Helical minibinders against a periplasmic heavy metal sensor

A phenylalanine on one helix of the target offers a binder a broad, nonpolar ring to lie against, in a site otherwise rich in arginine. The target is annotated as a periplasmic heavy metal sensor from an unclassified Spirochaetota bacterium, and the sequence may be one domain of it. The binder is a three-helix protein of 77 residues. All structures and binding outcomes here are computed, and none is measured.

Target sequence: MLLLAMAAAGASGQAGEDPQVWRKLGLSEEQIDQAQGIFESTQKSVREARAEIDVLRAELRRLLLREPVDMGQVERQLRASLEWEYRLRLAQISRQVQLRRLLGDRDYTRLMEAIRERRRGIREGDAEGDGSGRNGPRR

Starting binder: SKRLLILQMLVSEAIEDVVGNEELLELAWALEDALDRIEALEKSGDDGNEDEIEEALDRVERQFDSFLRQLDRDERR

A model of the two together, with the target as the first chain:
């Protein structure tokens, strides 16, 4: 049981510490390096968009507290916020497309399965108290 | 680190499952923010930061598991 629980529950938790885990997921060291580059480049865009959205949302809240409300300024701030939300969503989609292209369908499916296995292990652990990885690999 | 990359990929994919759920999306973004801070620590870090990075990754993993629990509860409704 502990070996199976460690294999299922610890797969994500030990992946960065065990070089062999990457090969079990089908990732070569070259793919890992390229995936890191995808995250570095796209996360900069994501952080910028989220920061701009936060600023614009805060400004919109302030505008709505004024008496009277200047609807011209409200419209401009809303439009700017929606433009950054579009950029944010596009950056997120671009990241997923790049990862899928890098990994290929098989390895991308394994990534998605790892998420499902982790969720299953959590559900089984909550219901039974241990054995969180007991049934994860089979689903 | 490779552990950081796996968590980044897992959180990134989980965001696609929670688009349209503001509460869960904000939790997922908080996880991304935490991972960004760990990445910055790794890049600035000398060998003295290793324990701090490991502890931070442990915290993010627990938070990700908590996020997945909330996602499961939300989908069961």
């Amino acid at each position: 049981m502990l070996l199976l629980a460690m294999a299922a529950a610890g797969a994500s938790g030990q992946a960065g510490e065990d070089p062999q885990v990457w090969r079990k997921l089908g990732l070569s060291e070259e793919q890992i390096d390229q995936a890191q580059g995808i995250f570095e480049s796209t996360q900069k865009s994501v952080r910028e968009a989220r920061a701009e959205i936060d600023v614009l949302r805060a400004e919109l809240r302030r505008l709505l507290l004024r008496e009277p409300v200047d609807m011209g300024q409200v419209e401009r701030q809303l439009r700017a916020s929606l433009e950054w939300e579009y950029r944010l969503r596009l950056a997120q989609i671009s990241r997923q497309v790049q990862l899928r292209r890098l990994l290929g369908d098989r390895d991308y499916t394994r990534l998605m399965e790892a998420i499902r296995e982790r969720r299953r292990g959590i559900r089984e652990g909550d219901a039974e108290g241990d054995g969180s990885g007991r049934n994860g690999p089979r689903r | 680190s490779k552990r950081l990359l796996i968590l980044q990929m897992l959180v990134s994919e989980a965001i696609e499952d929670v688009v349209g759920n503001e509460e869960l999306l904000e939790l997922a973004w908080a996880l991304e923010d935490a991972l960004d801070r760990i990445e910055a620590l790794e890049k600035s870090g000398d060998d003295g930061n290793e324990d701090e990075i490991e502890e931070a990754l442990d915290r993010v993993e627990r938070q990700f598991d908590s996020f997945l629990r909330q996602l499961d509860r939300d989908e069961r409704r």

The phenylalanine is target F39, and the binder's first helix meets it with L5, Q8, M9 and S12. The second helix lies along target E40, Q43, R47 and R50, while the third faces target R118, R119, I122 and R123. Each round makes several changes to the working design, the best binder so far, and is compared with it.

The first round makes Q8->M and E22->R, which render the binder stickier toward the target in the prediction. Binder M8 rests on target F39 as the glutamine did, but offers the ring a less polar surface. Binder E22 has no lasting partner, whereas R22 forms a salt bridge with target E85 and lies against target R57 despite their like charges. Binder M9 also reaches target L99, while binder K2 loses target W22 and E29. Either change could supply the gain, and both enter the working design.

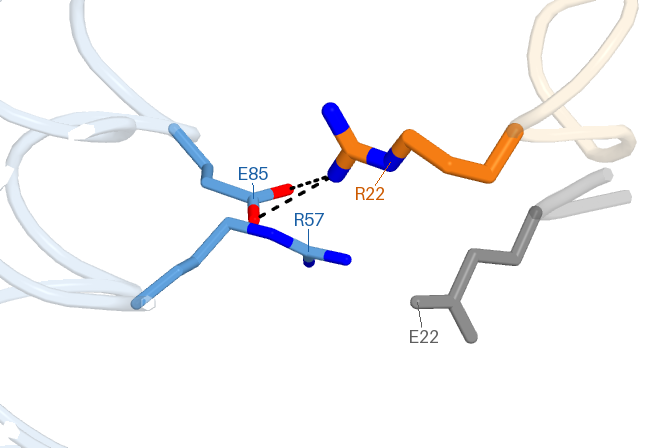
E22->R near target R57 and E85, with the old side chain gray, the new one orange and the target's residues blue. Dashes in these pictures mark polar contacts in a single prediction; the text goes by what most predictions agree on, which may be fewer bonds.

The mutant carrying E13->V, A14->Q, D33->Q and R73->Q looks like a long step backward for predicted binding, with no reliable placement on the target. Binder E13 ordinarily hydrogen bonds to target Y108, which valine cannot do, and binder D33 pairs with target R50, which calls for a charge that glutamine lacks. Binder A14 only grazes target I115, and binder R73 has no regular partner. The two lost polar interactions are the likeliest causes, though neither is tested alone.

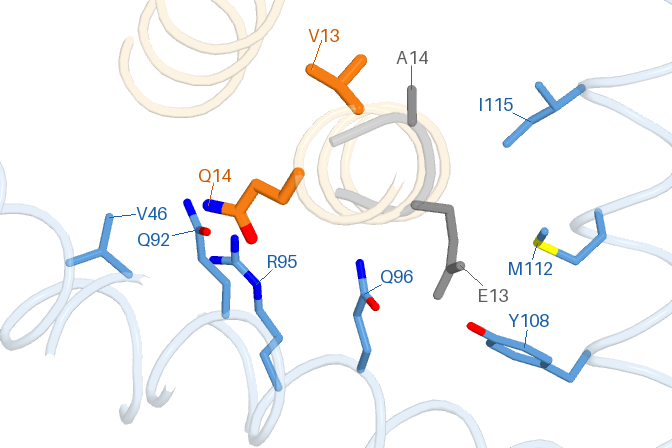
E13->V and A14->Q laid onto the earlier pose, near target Q96, Y108, M112 and I115.

Given K43->L, F64->P, L68->Q and L71->K, predicted binding drops steeply, and the complex becomes uncertain. In the working design, binder F64, L68 and L71 cover target R118, R119 and I122, and binder K43 pairs with target E40. An arginine has a hydrocarbon stem that nonpolar side chains can rest on, so polar replacements may suit this surface poorly. Proline may also break the third helix.

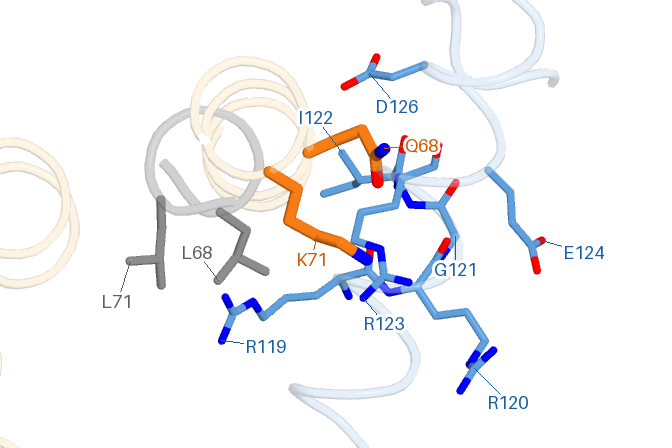
L68->Q and L71->K laid onto the earlier pose, near target R119, I122 and R123.

Introduced together, D36->L and K43->Y are a predicted setback for binding. Binder L36 still touches target Q43 but cannot keep the aspartate's hydrogen bond to it, and binder Y43 gives up the salt bridge to target E40 without finding another partner. A new hydrogen bond from binder K2 to the backbone of target L25 apparently does not compensate. This polar stretch of the target seems to offer little to greasier side chains.

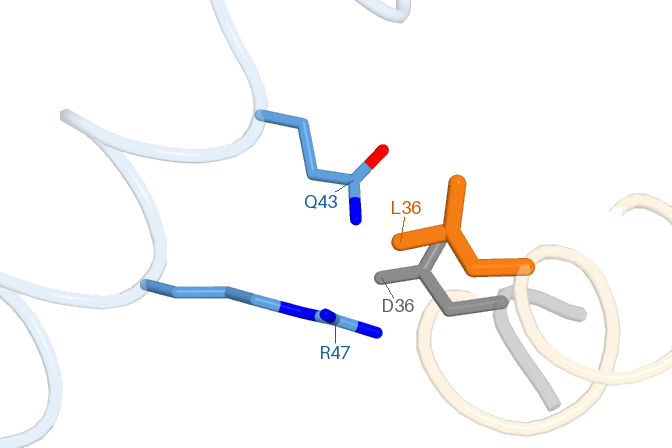
D36->L beside target Q43 and R47.

For L5->E with D33->F, the computed effect on binding is strongly unfavorable, and no dependable arrangement emerges. Binder L5 normally nestles among target I32, A35, Q36 and F39, where a carboxylate would lose water with no positive charge in return. Phenylalanine at binder position 33, meanwhile, removes the salt bridge to target R50. Either mismatch might suffice.

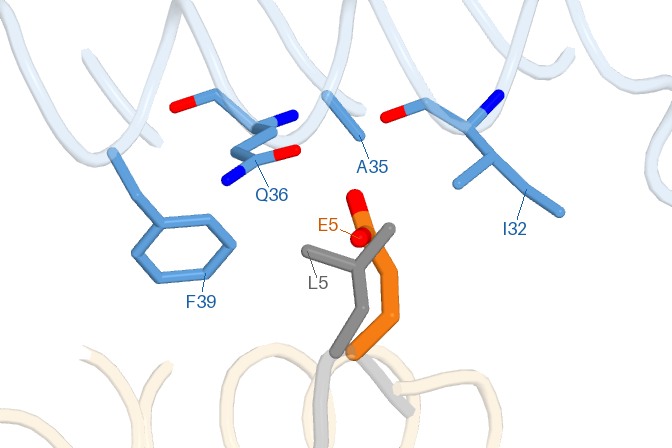
L5->E laid onto the earlier pose, among target I32, A35, Q36 and F39.

The pair F64->R and D65->Q leaves the modelled binder far less sticky, with its position unresolved. Both original residues engage target R118, binder F64 through its ring and binder D65 through a salt bridge. The changes remove a negative charge and add a positive one beside that arginine, plausibly turning attraction into repulsion.

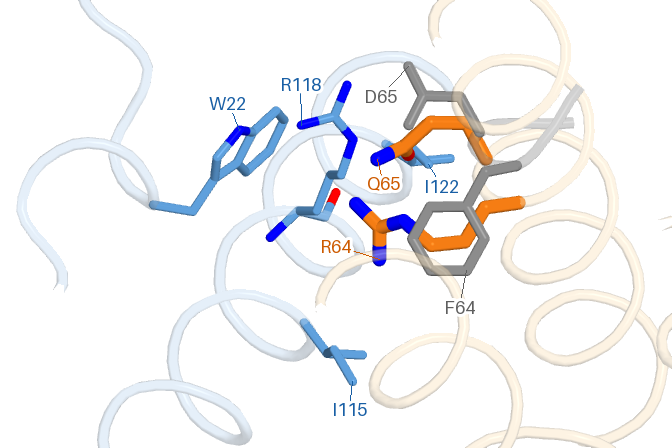
F64->R and D65->Q laid onto the earlier pose, near target W22, I115, R118 and I122.

With D36->V, L71->R, R73->Q and E75->D, the mutant looks like a severe step backward in the model, which cannot dock it convincingly. Valine cannot reproduce the hydrogen bond from binder D36 to target Q43. Binder L71 and E75 both meet target R119, and their replacements offer it a like charge and a shorter acid. Binder R73 has no contact to lose, but blame cannot be divided among the changes.

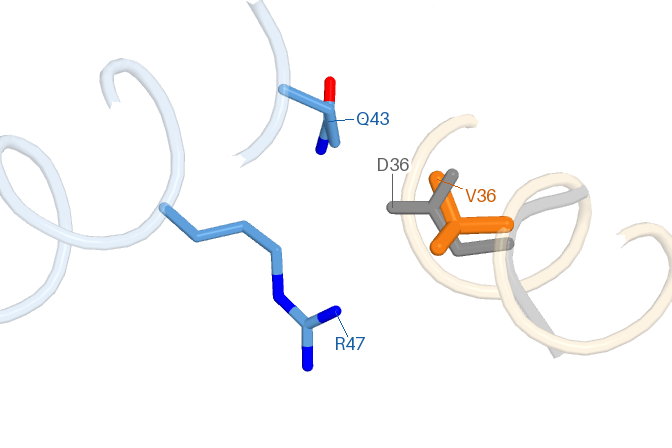
D36->V beside target Q43 and R47.

Predicted binding stays about level given I15->T, E39->K, D72->K and R76->K, although the binder shifts on the target. Binder T15 hydrogen bonds to target R50, where the isoleucine only brushed target Q92 and R95. Binder K39 exchanges an awkward approach to target E40 for a salt bridge with target D33 and a hydrogen bond to target Q36. Against this, binder K72 loses the aspartate's bridge to target R119, binder E13 loses its bond to target Y108, and binder K76 remains unengaged. Gains and losses appear to cancel, and the working design stands.

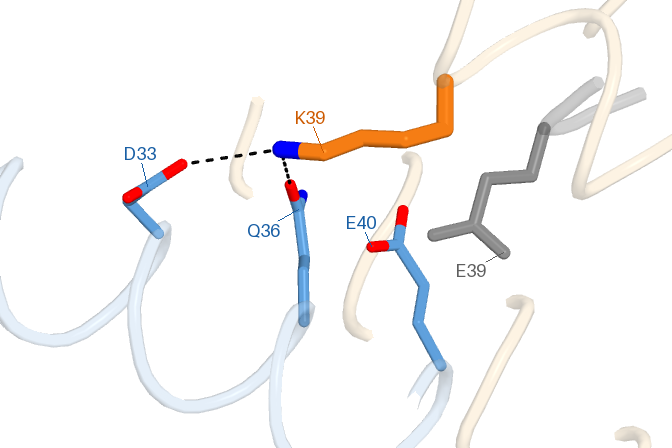
E39->K near target D33, Q36 and E40.

Introduced into the binder, L10->M and E16->N are a predicted improvement for binding. Binder L10 touches target W22, L111 and I115, whereas the more flexible M10 settles against target A114 and I115, and binder K2 regains target W22. Binder N16 surrenders the glutamate's salt bridge to target R89 and only skims the surface. These contacts do not readily explain the gain, although they suggest that this bridge is dispensable. Both changes are carried forward.

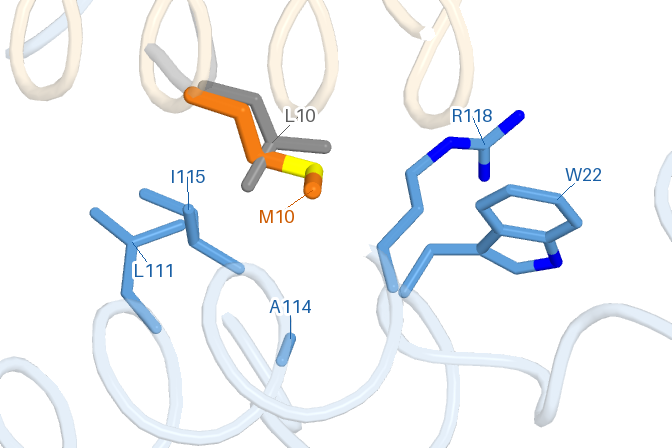
L10->M near target W22, L111, A114 and I115.

The predicted effect of R22->S with E75->K is unfavorable. Binder S22 is too short and lacks the charge to keep the arginine's bridge to target E85. Binder K75 scarcely meets target R119, with which the glutamate pairs. A new bridge between binder E26 and target R57 does not appear to repay these losses. The result is consistent with a useful R22, without isolating it.

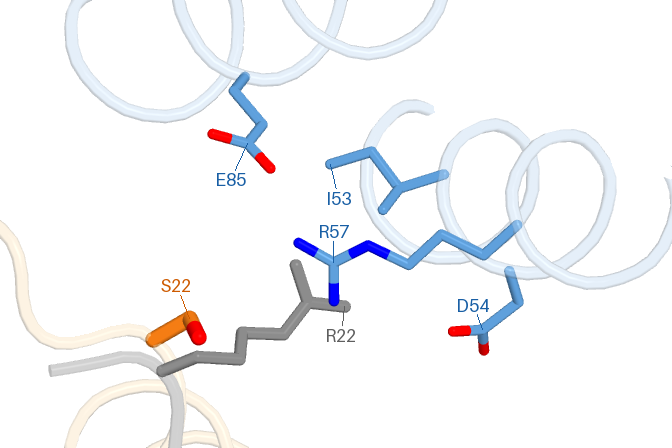
R22->S near target I53, D54, R57 and E85.

The changes I6->V and D74->V make the modelled binder no more or less sticky. Binder V6 touches target W22 and L25 just as the isoleucine does, so the extra carbon seems unnecessary. Binder position 74 stays clear of the target with either side chain, and binder M10 picks up target L111. Neither change is retained from this round.

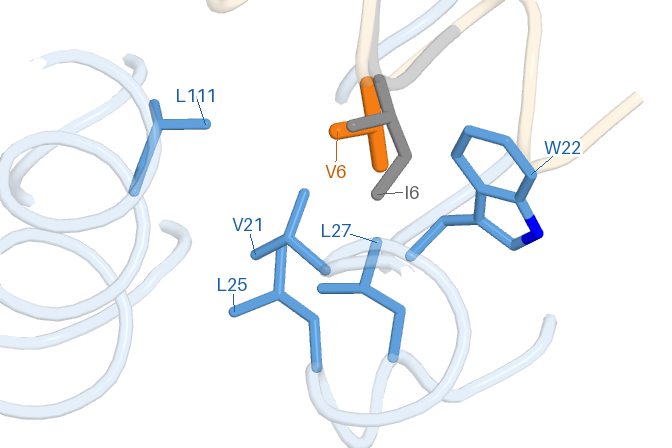
I6->V near target W22, L25, L27 and L111.

The L5->D and D36->T mutant looks like a large step backward, its predicted complex no longer trustworthy. Aspartate at binder position 5 again presents a charge to target I32, A35 and F39. Threonine at binder position 36 cannot keep the working design's salt bridge to target R47, and its branched side chain is less suited to a helix. The resemblance to the L5->E round casts suspicion on position 5.

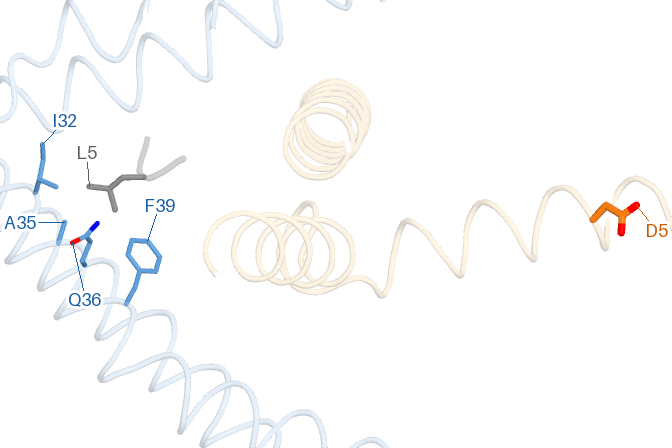
L5->D laid onto the earlier pose, among target I32, A35, Q36 and F39.

Given S66->I and L68->F, computed binding falls sharply, and the binder finds no definite seat. Binder S66 makes no regular contact, while binder L68 fits among target R118, R119 and I122. Phenylalanine preserves the nonpolar character but is larger and more rigid, so shape may matter here. An effect of I66 on the binder's own fold is also possible.

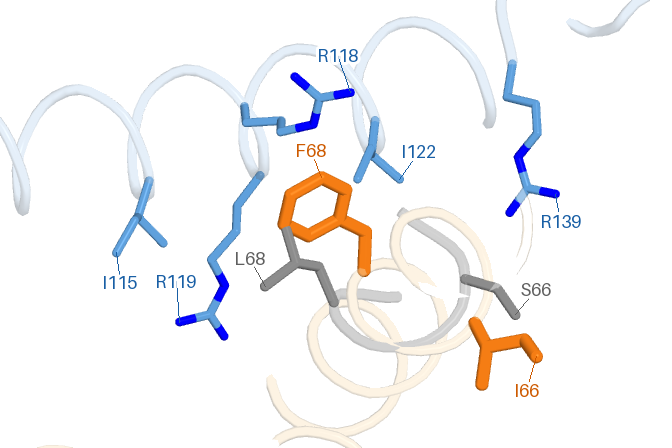
L68->F and S66->I laid onto the earlier pose, near target I115, R118, R119 and I122.

Introduced together, L5->Q, M10->K, E50->F and S66->Y are a major setback for predicted binding and leave the docking in doubt. Binder L5 and M10 cover nonpolar surface around target F39 and I115 respectively, and both become polar. Binder E50 and S66 lie outside the interface. Poorer burial along the first helix is the simplest reading.

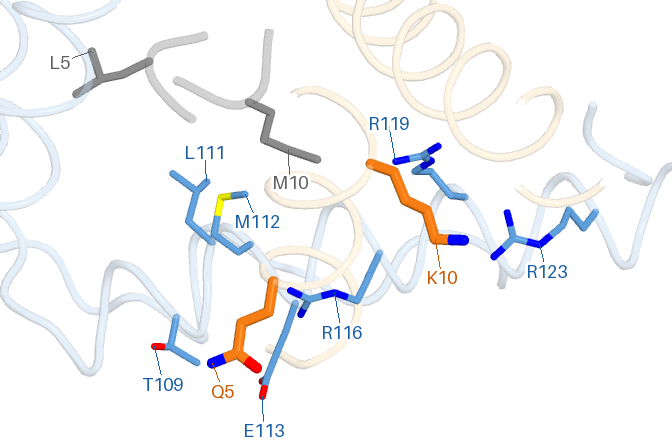
L5->Q and M10->K laid onto the earlier pose, with target L111, M112, R116 and R119 drawn.

For R3->Y with L71->I, the modelled effect is heavily unfavorable, with no credible bound structure. Binder R3 only brushes target W22, and binder L71 leans on target R119. Tyrosine might crowd the tryptophan, or isoleucine's branching might disturb the third helix, but such modest contacts do not explain so large a loss.

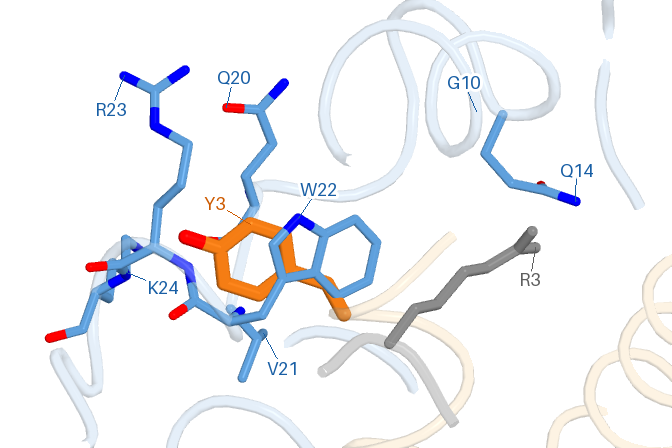
R3->Y laid onto the earlier pose, near target V21, W22, R23 and K24.

The combination of E50->M and D72->S renders the binder much less sticky in the prediction, and its placement is unreliable. Binder E50 does not engage the target, while binder D72 bridges to target R119 and R123, which serine cannot do. That loss is a plausible cause, yet D72->K is tolerated earlier alongside other changes and a shifted pose, so the acid is not required in every setting.

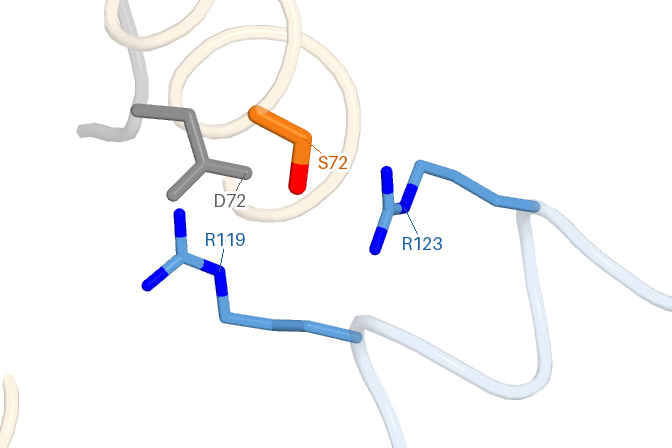
D72->S beside target R119 and R123.

The D58->R and E61->P mutant looks like a considerable step backward for computed binding, again without a settled complex. Binder D58 has no lasting partner, and binder E61 pairs with target R118. Proline removes that charge along with a backbone hydrogen bond of the helix, while the new arginine adds positive charge facing an already basic region. Both effects may contribute.

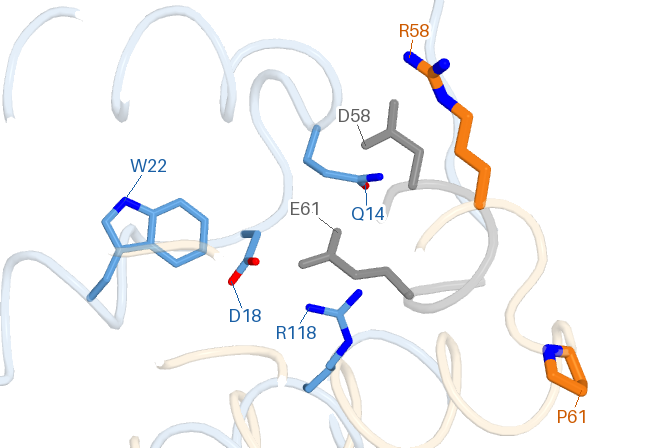
E61->P and D58->R laid onto the earlier pose, near target Q14, D18, W22 and R118.

Given I6->V, D17->E, A28->G and D36->N, predicted binding rises. Binder V6 keeps target W22 and L25, binder E17 loses the aspartate's faint touch on target R119, and binder position 28 remains outside the interface. Binder N36 stays against target Q43 but forfeits both the hydrogen bond to it and the bridge to target R47, so those bonds are apparently not essential. The contacts do not account for the gain. The earlier level result with I6->V hints that it comes from the other changes, and all four join the working design.

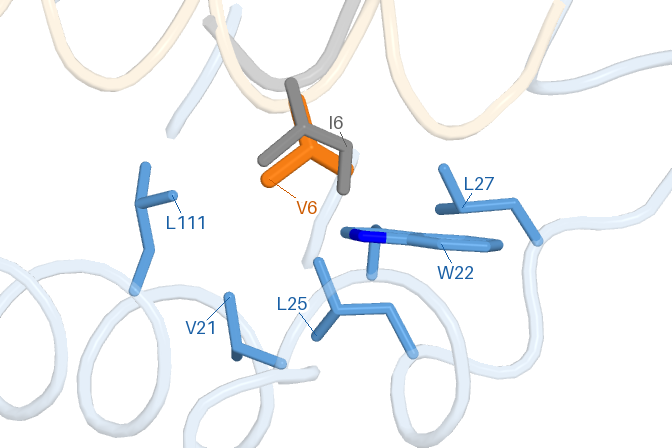
I6->V beside target V21, W22, L25 and L27.

Introduced into this binder, L5->I and L71->V are a neutral change for predicted binding. Binder I5 keeps target A35 and F39 and trades target I32 for Q36, which suggests that the patch accepts more than one aliphatic shape. Binder V71 largely withdraws from target R119 at no evident cost. This tolerance of a branched residue shifts suspicion toward R3->Y in the earlier round with L71->I. The working design is unchanged.

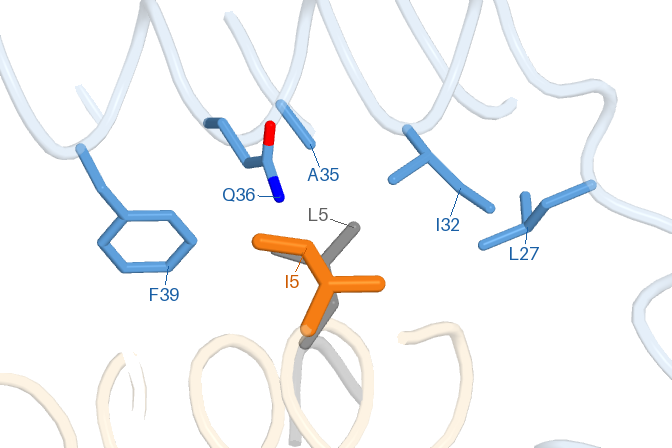
L5->I among target L27, I32, A35, Q36 and F39.

The best design overall carries I6->V, Q8->M, L10->M, E16->N, D17->E, E22->R, A28->G and D36->N. It is predicted to bind far better than the starting binder, and its interface is modelled with confidence.

Final binder: SKRLLVLMMMVSEAINEVVGNRELLELGWALEDALNRIEALEKSGDDGNEDEIEEALDRVERQFDSFLRQLDRDERR

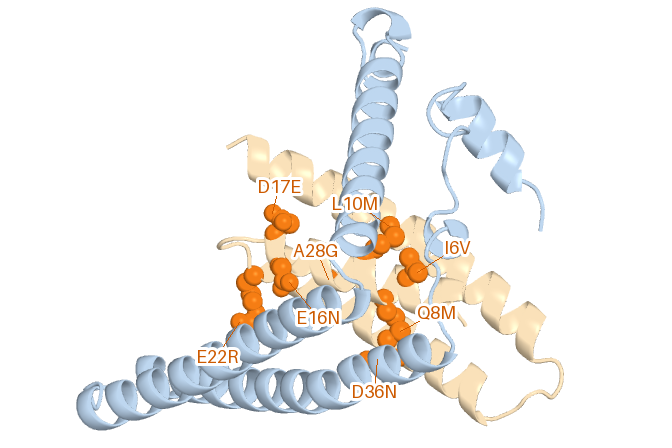
The final complex, with the target pale blue, the binder pale orange and the side chains that differ from the start as orange spheres.

The predictions favor a nonpolar face on the binder's first helix, with leucine or isoleucine at position 5 and methionines at 8 and 9 against target F39, a small aliphatic residue at 6 against target W22 and L25, and methionine at 10 against target L111 and I115. Beside these, binder E13 hydrogen bonds to target Q96 and Y108. On the second helix they favor complementary charges, with binder R22 facing target D54 and E85, binder D33 facing target R50 and binder K43 facing target E40. Binder position 36 fares best as asparagine or aspartate. The target's R118, R119 and R123 are best met by binder F64 and L68 for packing, together with acids at 65, 72 and 75.

The predictions argue against polar or charged residues at binder position 5, proline in the third helix, replacement of L68, and positive charge at 64 or 71, close to the target's arginines. Because every round combines changes, these preferences are inferences, and they are firmest where several rounds agree.